# Side-chain variation in an antibody Fv designed against an EamA domain-containing protein

A methionine stood out among the charged residues of the site, in a loop just beyond a helix rich in lysine and arginine. It belonged to the target, an EamA domain-containing protein from Dikarya, and the binder was an antibody Fv. All structures and changes in binding described here were computed, and none was measured.

Target sequence: MPSLPAATVYAFGFTSFLFGITTLLNPSHGLEALSLHPGARPAVISSSLAAVAMGIYYALAAYQENRAFFWLTVPMRSLTATVFLGMGGGWMAPGVWEGAGAMLTLGALLWEGREKARRAGMKERGG

Starting design: VH: QVQLVQSGAEVKKPGSSVKVSCKASGGSFRGSLFHWVRQAPGQGLEWMGGIFVPNNDTDYNQRFKGRVTITADESTSTAYMELSSLRSEDTAVYYCARVTLDYFTDELSVYWGQGTLVTVSS VL: DIVMTQTPLSLSVTPGQPASISCRSSQSLSEGDGPADLHWYLQKPGQSPQLLIYFVSDRASGVPDRFSGSGSGTDFTLKISRVEAEDVGVYYCMQNYTDPYTFGQGTKLEIK

Here is the predicted structure of the unmutated complex.
């Protein structure tokens, strides 16, 4: 069974993959959801391919239990969330998704570390 | 790399005390849990107690009932175990062990000293 | 005190063959649905002990993947898929579920 941090990364990977696939199949819907001009169609298609790839790579990292990867997603997704929320409008939904996902993964990582330290007999963490 | 170097072998008389040192190098001394484990000749391992360095929280095997005292000195990166009221059955090799957790990799590691032979004879 | 009982106490294995060591605790070592507080150590001849497996199945750094651990509740097993000459020594299970922490009696592994 995957660890709790890996499960949060799987969830993001799956939703990113699904978003990418559905937007590739219907780019016009992606344009409307993000309030984009029809001239942005090539960019939406390009970002959908990136979303598919990112979904697969996150799933691979989660399968590998790659905790360095999990830790790196927290600042990167938080930055993405900040930028998207600053753009407003149609970008609020993806901004919230990125922010919530980053917080869930961070919480899972912190809980896992605390639990393992506690069970090893460590009551306080030094530096 | 993390290393633990223990003090040298000792020969003691019954009724006396012994204090074994365990000097740590490499890694953070403050972030560590130290355990003391002994092994009588030809026998298995026996946990004596431990100390979590950041808060000096000690824990002792009640089998030794107040005869064991475990301390740590951050300034010298050294953990100590003192066993008083020595008896012949306390003849053993005494090991220190250092437990660490790497949060980046979620890996738990245990490092052991080389052991200190304490011989109790009249 | 939790008594840890290992079987066999001695094991002689031809190089390249599998080996299996059992550890049974006098009470459950599990807290909730996490892995049990059961660990495996190896003491090679003339050396200090070294951690092999922690929390039932997690290999310590540098431990080859031919070592694996399994079990739950009170019954735990260490397996070596292909025994090598460097694996010779005494294997101990250990619990840190409750004080005092206790070790099994040890299982001596030898090469035939």
């Amino acid at each position: 069974m995957p660890s709790l941090p890996a499960a949060t990364v799987y969830a993001f990977g799956f939703t990113s993959f699904l978003f990418g696939i559905t937007t590739l199949l219907n780019p016009s819907h992606g344009l409307e959801a993000l309030s984009l001009h029809p001239g942005a169609r090539p960019a939406v298609i390009s970002s959908s391919l990136a979303a598919v790839a990112m979904g697969i790579y996150y799933a691979l990292a989660a399968y590998q239990e790659n905790r360095a990867f999990f830790w790196l997603t927290v600042p990167m997704r938080s930055l993405t969330a900040t930028v998207f929320l600053g753009m407003g409008g149609g970008w609020m939904a993806p901004g919230v998704w990125e922010g919530a996902g980053a917080m869930l993964t961070l919480g899972a990582l912190l809980w896992e570390g605390r639990e393992k330290a506690r069970r090893a007999g460590m009551k306080e963490r030094g530096g | 790399q993390v290393q633990l170097v223990q003090s040298g072998a000792e020969v003691k008389k019954p009724g006396s005390s012994v204090k074994v040192s365990c000097k740590a190098s490499g890694g953070s001394f403050r972030g560590s849990l130290f355990h003391w484990v002994r092994q009588a000749p030809g026998q298995g391992l026996e946990w004596m107690g431990g100390i979590f360095v950041p808060n000096n929280d000690t824990d002792y095997n009640q089998r030794f009932k107040g005869r064991v005292t475990i301390t740590a000195d951050e300034s010298t990166s050294t953990a100590y175990m003192e066993l008083s009221s020595l008896r012949s059955e306390d003849t053993a090799v005494y090991y220190c062990a250092r437990v660490t957790l790497d949060y980046f990799t979620d890996e738990l590691s245990v490092y052991w000293g080389q052991g200190t032979l304490v011989t109790v004879s009249s | 005190d939790i008594v840890m009982t290992q079987t066999p106490l001695s094991l002689s294995v031809t190089p390249g063959q599998p080996a299996s060591i059992s550890c049974r605790s006098s009470q459950s070592l599990s807290e909730g649905d996490g892995p049990a507080d059961l660990h495996w150590y190896l003491q090679k001849p003339g050396q200090s002990p070294q951690l092999l497996i922690y929390f039932v199945s997690d290999r310590a750094s540098g431990v080859p993947d031919r070592f694996s651990g399994s079990g739950s509740g009170t019954d735990f097993t260490l397996k070596i898929s292909r025994v090598e000459a460097e694996d010779v020594g005494v294997y101990y299970c250990m619990q840190n579920y409750t004080d005092p922490y206790t070790f099994g009696q040890g299982t001596k592994l030898e090469i035939k």

Numbering runs sequentially along each chain and follows no antibody scheme. Binder residues are marked heavy or light, and unmarked residues belong to the target.

In the starting model, heavy L33, heavy F52, heavy V99 and heavy L101 surrounded that methionine, M122. Heavy CDR3 also reached W71 and, through heavy D106, formed salt bridges with R67 and K116, while the light chain engaged R118 and R119. Each mutant was built on the running best, initially the starting design, and compared with it.

## 1. Heavy F104->Y

Heavy F104->Y rendered the binder less sticky toward the target in the prediction. The phenylalanine, in CDR3, had rested against A68 and W71. Tyrosine adds a hydroxyl that may be awkward to accommodate on this nonpolar patch, but the mutant could not be placed reliably on the target, so this remained an inference. The swap was dropped.

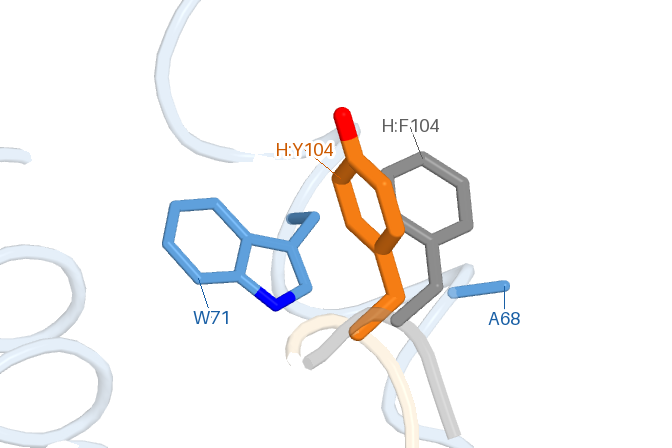
Heavy F104->Y laid onto the earlier design's pose, with the old side chain gray, the new one orange and target A68 and W71 blue. Dashes in these pictures mark polar contacts in a single prediction; only those that persist from model to model count as bonds in the text.

## 2. Heavy Y103->Q

Introduced into the running best, heavy Y103->Q produced a predicted loss in binding and was set aside. This CDR3 tyrosine had lain against G113 and made a backbone hydrogen bond to W71. Glycine leaves a flat spot on a helix, which a ring probably covers better than a flexible amide, although the glutamine's own contacts were uncertain.

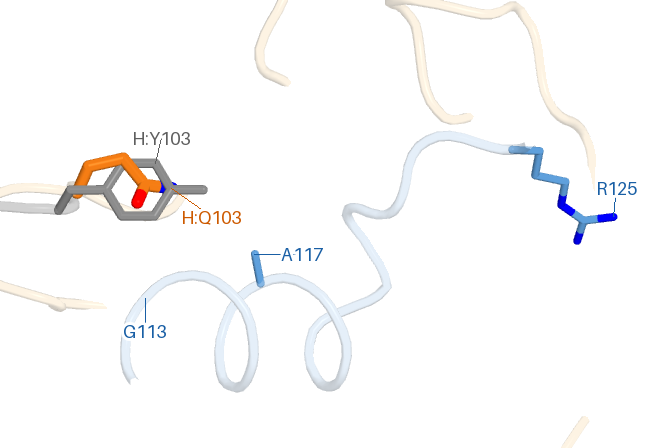
Heavy Y103->Q, shown with target G113, A117 and R125.

## 3. Heavy S28->D and heavy V99->A

Together, heavy S28->D and heavy V99->A weakened computed binding, and neither was kept. The CDR1 serine had made no lasting target contact, whereas the CDR3 valine had touched M122. Shortening the valine may have opened a gap beside the methionine, but without a dependable model or separate swaps, an effect of the new charge could not be excluded.

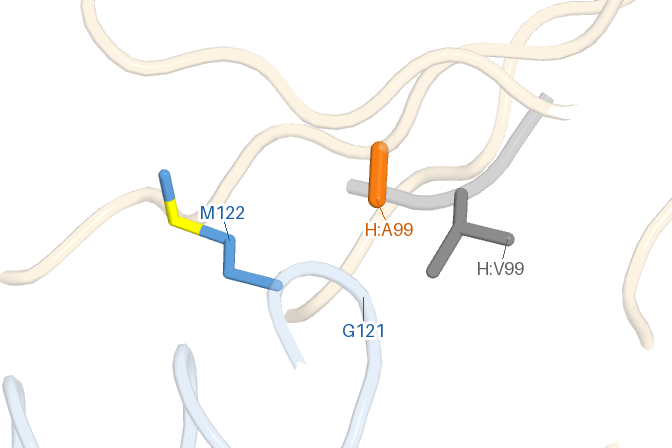
Heavy V99->A beside target G121 and M122.

## 4. Heavy L101->W and heavy Y103->T

Adding heavy L101->W and heavy Y103->T was expected to make binding weaker. The leucine had fitted against K116, A117 and M122, and the tyrosine against G113. No trustworthy arrangement emerged for the mutant. Tryptophan may have been too bulky, or threonine too small to replace a ring, and the starting design stood.

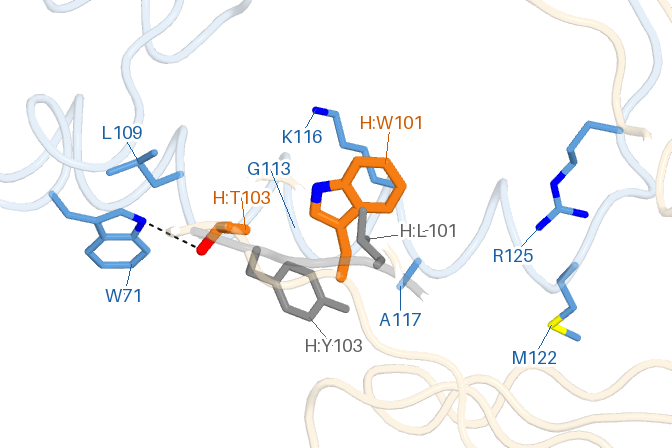
Heavy L101->W and heavy Y103->T among target residues including W71, G113, K116, A117 and M122.

## 5. Heavy V99->E and light Y54->F

Engineered into the running best, heavy V99->E and light Y54->F loosened predicted binding and were discarded. The framework tyrosine had only grazed K116, while the valine had helped enclose M122. Burying a carboxylate beside methionine seemed the likelier cost, though the swaps were not separated and the mutant's position was unresolved.

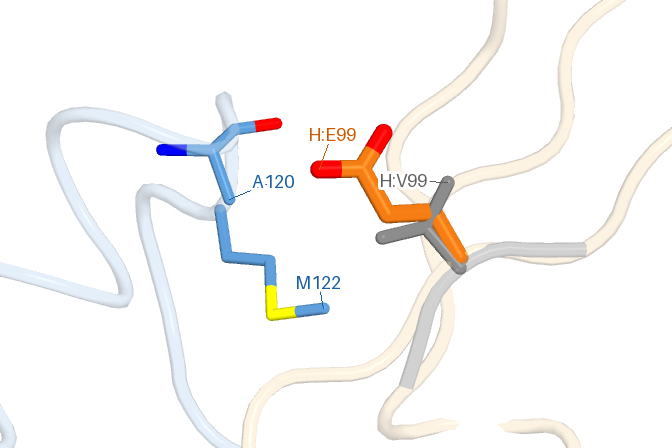
Heavy V99->E laid onto the earlier design's pose, with target A120 and M122.

## 6. Heavy Y103->N

Heavy Y103->N left the modelled binder less sticky and was not retained. The tyrosine's contacts with G113 and W71 gave way to an ill-defined complex. Asparagine, like glutamine, can in principle keep a backbone hydrogen bond, so the two results suggested that the large aromatic side chain itself mattered.

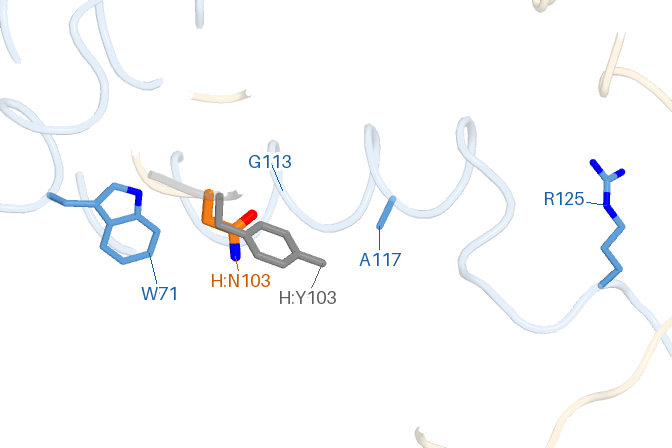
Heavy Y103->N near target W71, G113, A117 and R125.

## 7. Heavy L101->H

Placed in the running best, heavy L101->H produced a large gain in predicted binding. Histidine kept the leucine's contacts with K116 and M122 and exchanged A117 for G113. Its CDR3 neighbours also made new contacts: heavy Y103 met R114, heavy F104 formed a backbone hydrogen bond to W71, and heavy L108 reached K116.

A compact, flat ring may have let the whole loop settle against the target more closely than branched leucine or bulky tryptophan allowed. This mutant became the running best.

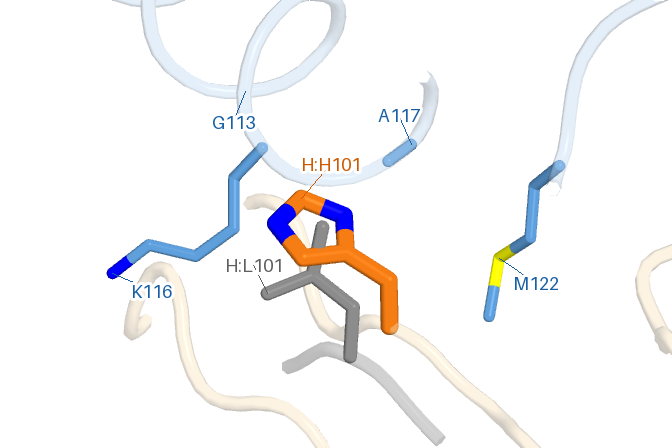
Heavy L101->H with target G113, K116, A117 and M122.

## 8. Heavy F104->D and heavy L108->Y

Heavy F104->D with heavy L108->Y greatly weakened computed binding, and both were dropped. The phenylalanine had engaged W71 through packing and a backbone hydrogen bond, and the leucine had touched K116 and A120. The new contacts could not be assigned. Loss of the ring beside W71, crowding by the tyrosine, or both could have been responsible.

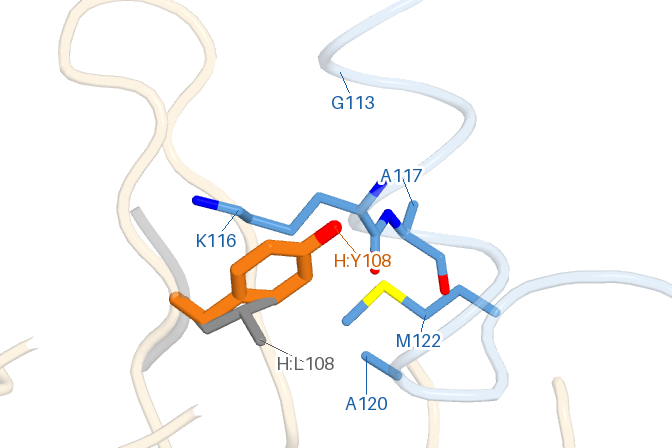
Heavy L108->Y laid onto the earlier design's pose, with target G113, K116, A117, A120 and M122.

## 9. Heavy F104->D and light P35->K

Adding heavy F104->D and light P35->K was predicted to make binding far weaker, so the running best stood. The CDR1 proline had lain against R119 and made a backbone hydrogen bond to it. Lysine would loosen that backbone and bring positive charge toward the arginine, while aspartate again removed the ring beside W71. With no reliable complex, neither explanation could be singled out.

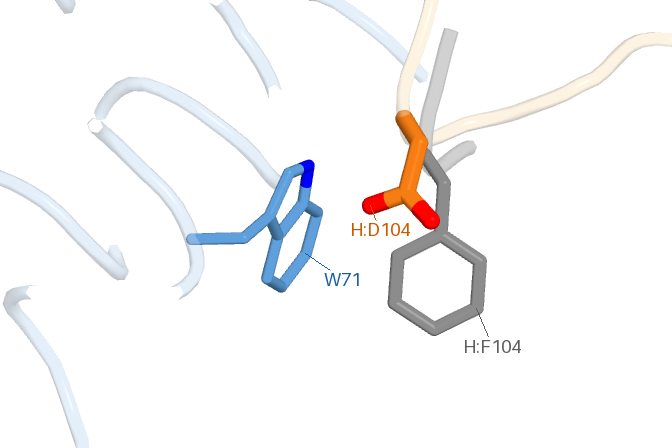
Heavy F104->D laid onto the earlier design's pose beside target W71.

## 10. Heavy L33->N and light P35->L

Built into the running best, heavy L33->N and light P35->L sharply loosened modelled binding and were rejected. The heavy CDR1 leucine had covered G121 and M122, a surface probably less suited to polar asparagine. Losing the proline may also have unsettled the loop beside R119, but the mutant's placement was too uncertain to show either effect.

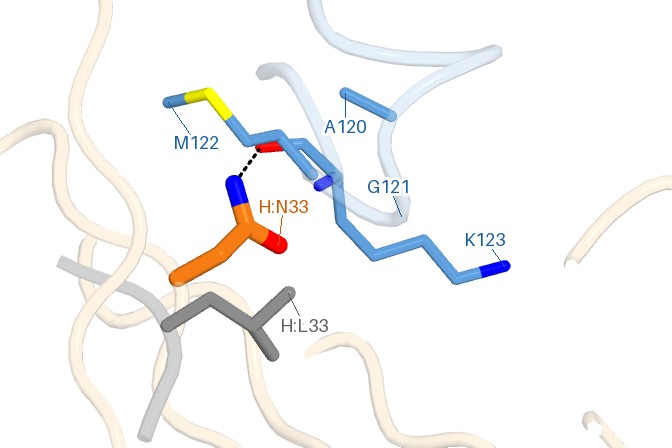
Heavy L33->N with target A120, G121, M122 and K123.

## 11. Light Y101->H

Light Y101->H rendered the binder about as sticky as before in the prediction, and was not carried forward. This CDR3 tyrosine had only brushed G121, and histidine made no persistent contact. The salt bridge from heavy D106 to R67 also disappeared, suggesting that neither interaction contributed much.

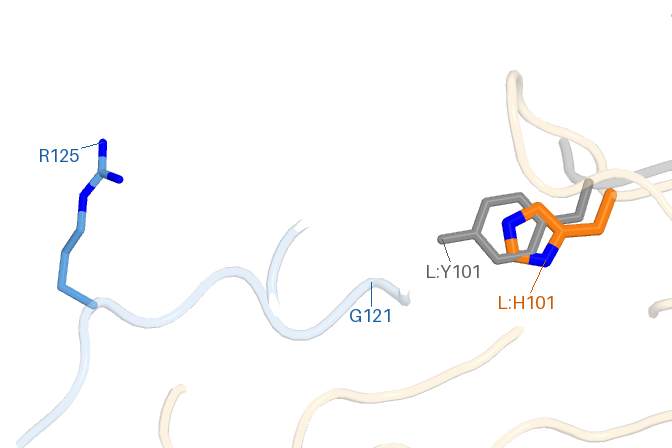
Light Y101->H near target G121 and R125.

## 12. Light G34->Y and light D37->N

Introduced together, light G34->Y and light D37->N produced a gain in predicted binding. Where the CDR1 glycine had scarcely reached R119, tyrosine lay against both E115 and R119 and hydrogen-bonded to E115. Asparagine replaced the aspartate's salt bridge to R119 with a hydrogen bond. Elsewhere, light E31 gained contact with R119 and heavy H101 with A117, while heavy D106 lost its salt bridge to R67.

The tyrosine's added surface offered a plausible reason, although neither swap was tested alone. Both entered the running best.

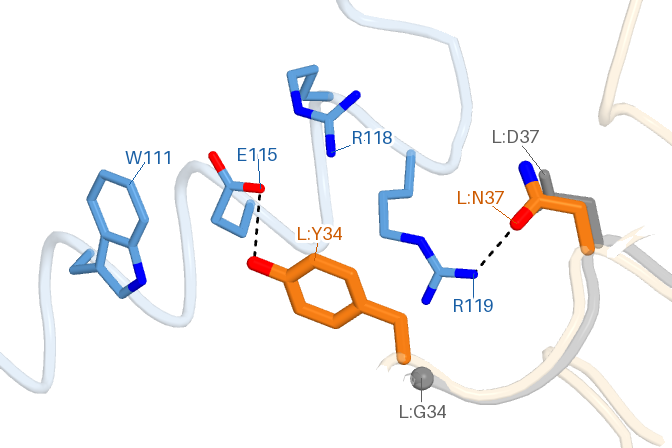
Light G34->Y and light D37->N with target W111, E115, R118 and R119.

## 13. Light F55->M

Light F55->M severely weakened predicted binding and was discarded. The CDR2 phenylalanine had spanned K116 and R119, whose long, positively charged side chains suit an aromatic face. Although the methionine's contacts were undetermined, the result implied that hydrophobicity alone could not replace the ring.

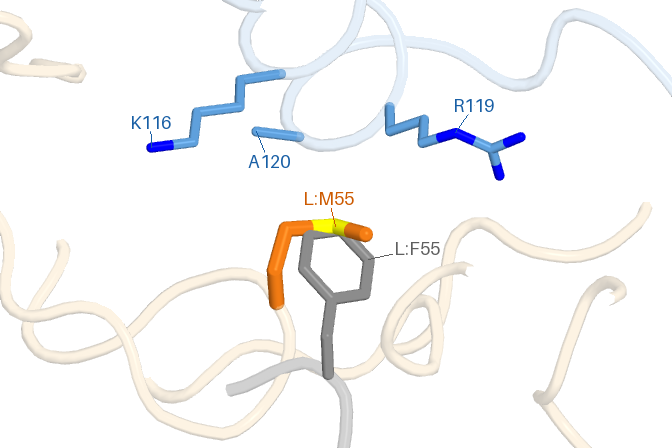
Light F55->M beside target K116, R119 and A120.

## 14. Heavy F104->Y and heavy D106->L

Adding heavy F104->Y and heavy D106->L was expected to make binding weaker. Leucine still touched R67 and E112 and removed a negative charge near E112, but it gave up the aspartate's salt bridge, backbone hydrogen bond and packing with K116. That lysine paired with light D58 instead.

The new tyrosine stayed against W71, yet its backbone hydrogen bond and that of heavy Y103 moved from W71 to R67, and light Y34 lost its packing with E115. Because heavy F104->Y had already fared worse alone, the loss could not be assigned to the leucine. Neither swap was kept.

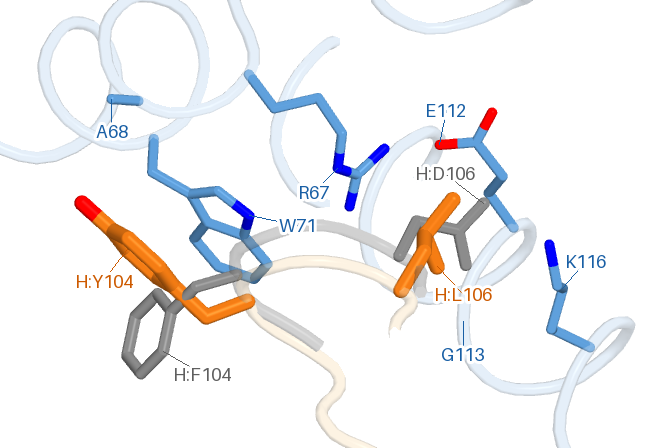
Heavy F104->Y and heavy D106->L with target R67, A68, W71, E112, G113 and K116.

## The best design and the preferences of the site

The best design was mutant 12, carrying heavy L101->H, light G34->Y and light D37->N. Its predicted binding was far better than that of the start, and its interface was modelled with moderate confidence.

Final design: VH: QVQLVQSGAEVKKPGSSVKVSCKASGGSFRGSLFHWVRQAPGQGLEWMGGIFVPNNDTDYNQRFKGRVTITADESTSTAYMELSSLRSEDTAVYYCARVTHDYFTDELSVYWGQGTLVTVSS VL: DIVMTQTPLSLSVTPGQPASISCRSSQSLSEGDYPANLHWYLQKPGQSPQLLIYFVSDRASGVPDRFSGSGSGTDFTLKISRVEAEDVGVYYCMQNYTDPYTFGQGTKLEIK

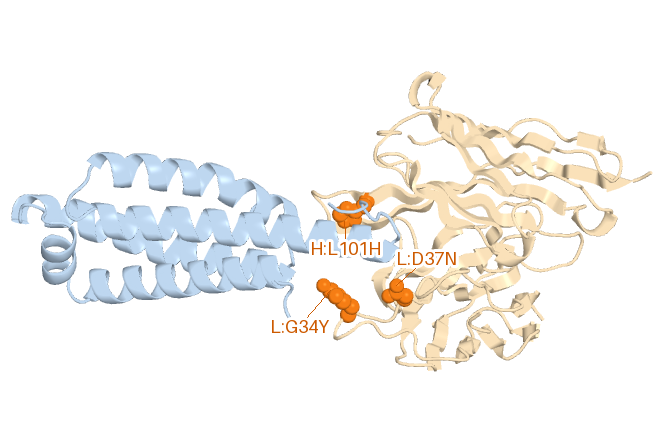
The whole final complex, with the target pale blue, the binder pale orange and the side chains that differ from the start as orange spheres.

The predictions favored a nonpolar enclosure for M122, formed by heavy L33, heavy F52 and heavy V99, with compact heavy H101 between the methionine and the helix. They favored aromatic rings at heavy Y103 over G113 and R114, at heavy F104 against W71, and at light F55 across K116 and R119. In the preferred model, heavy D106 and heavy L108 also held K116, acidic light E31 paired with R118 and R119, and light Y34 reached E115. Light P35, light N37 and light N96 supplied hydrogen bonds to R119.

The predictions argued most directly against amides at heavy position 103, tyrosine at heavy position 104 and methionine at light position 55. On the weaker evidence of paired swaps, they also disfavored shrinking or charging heavy V99, making heavy L33 polar or heavy F104 acidic, adding bulk at heavy positions 101 and 108, and replacing light P35.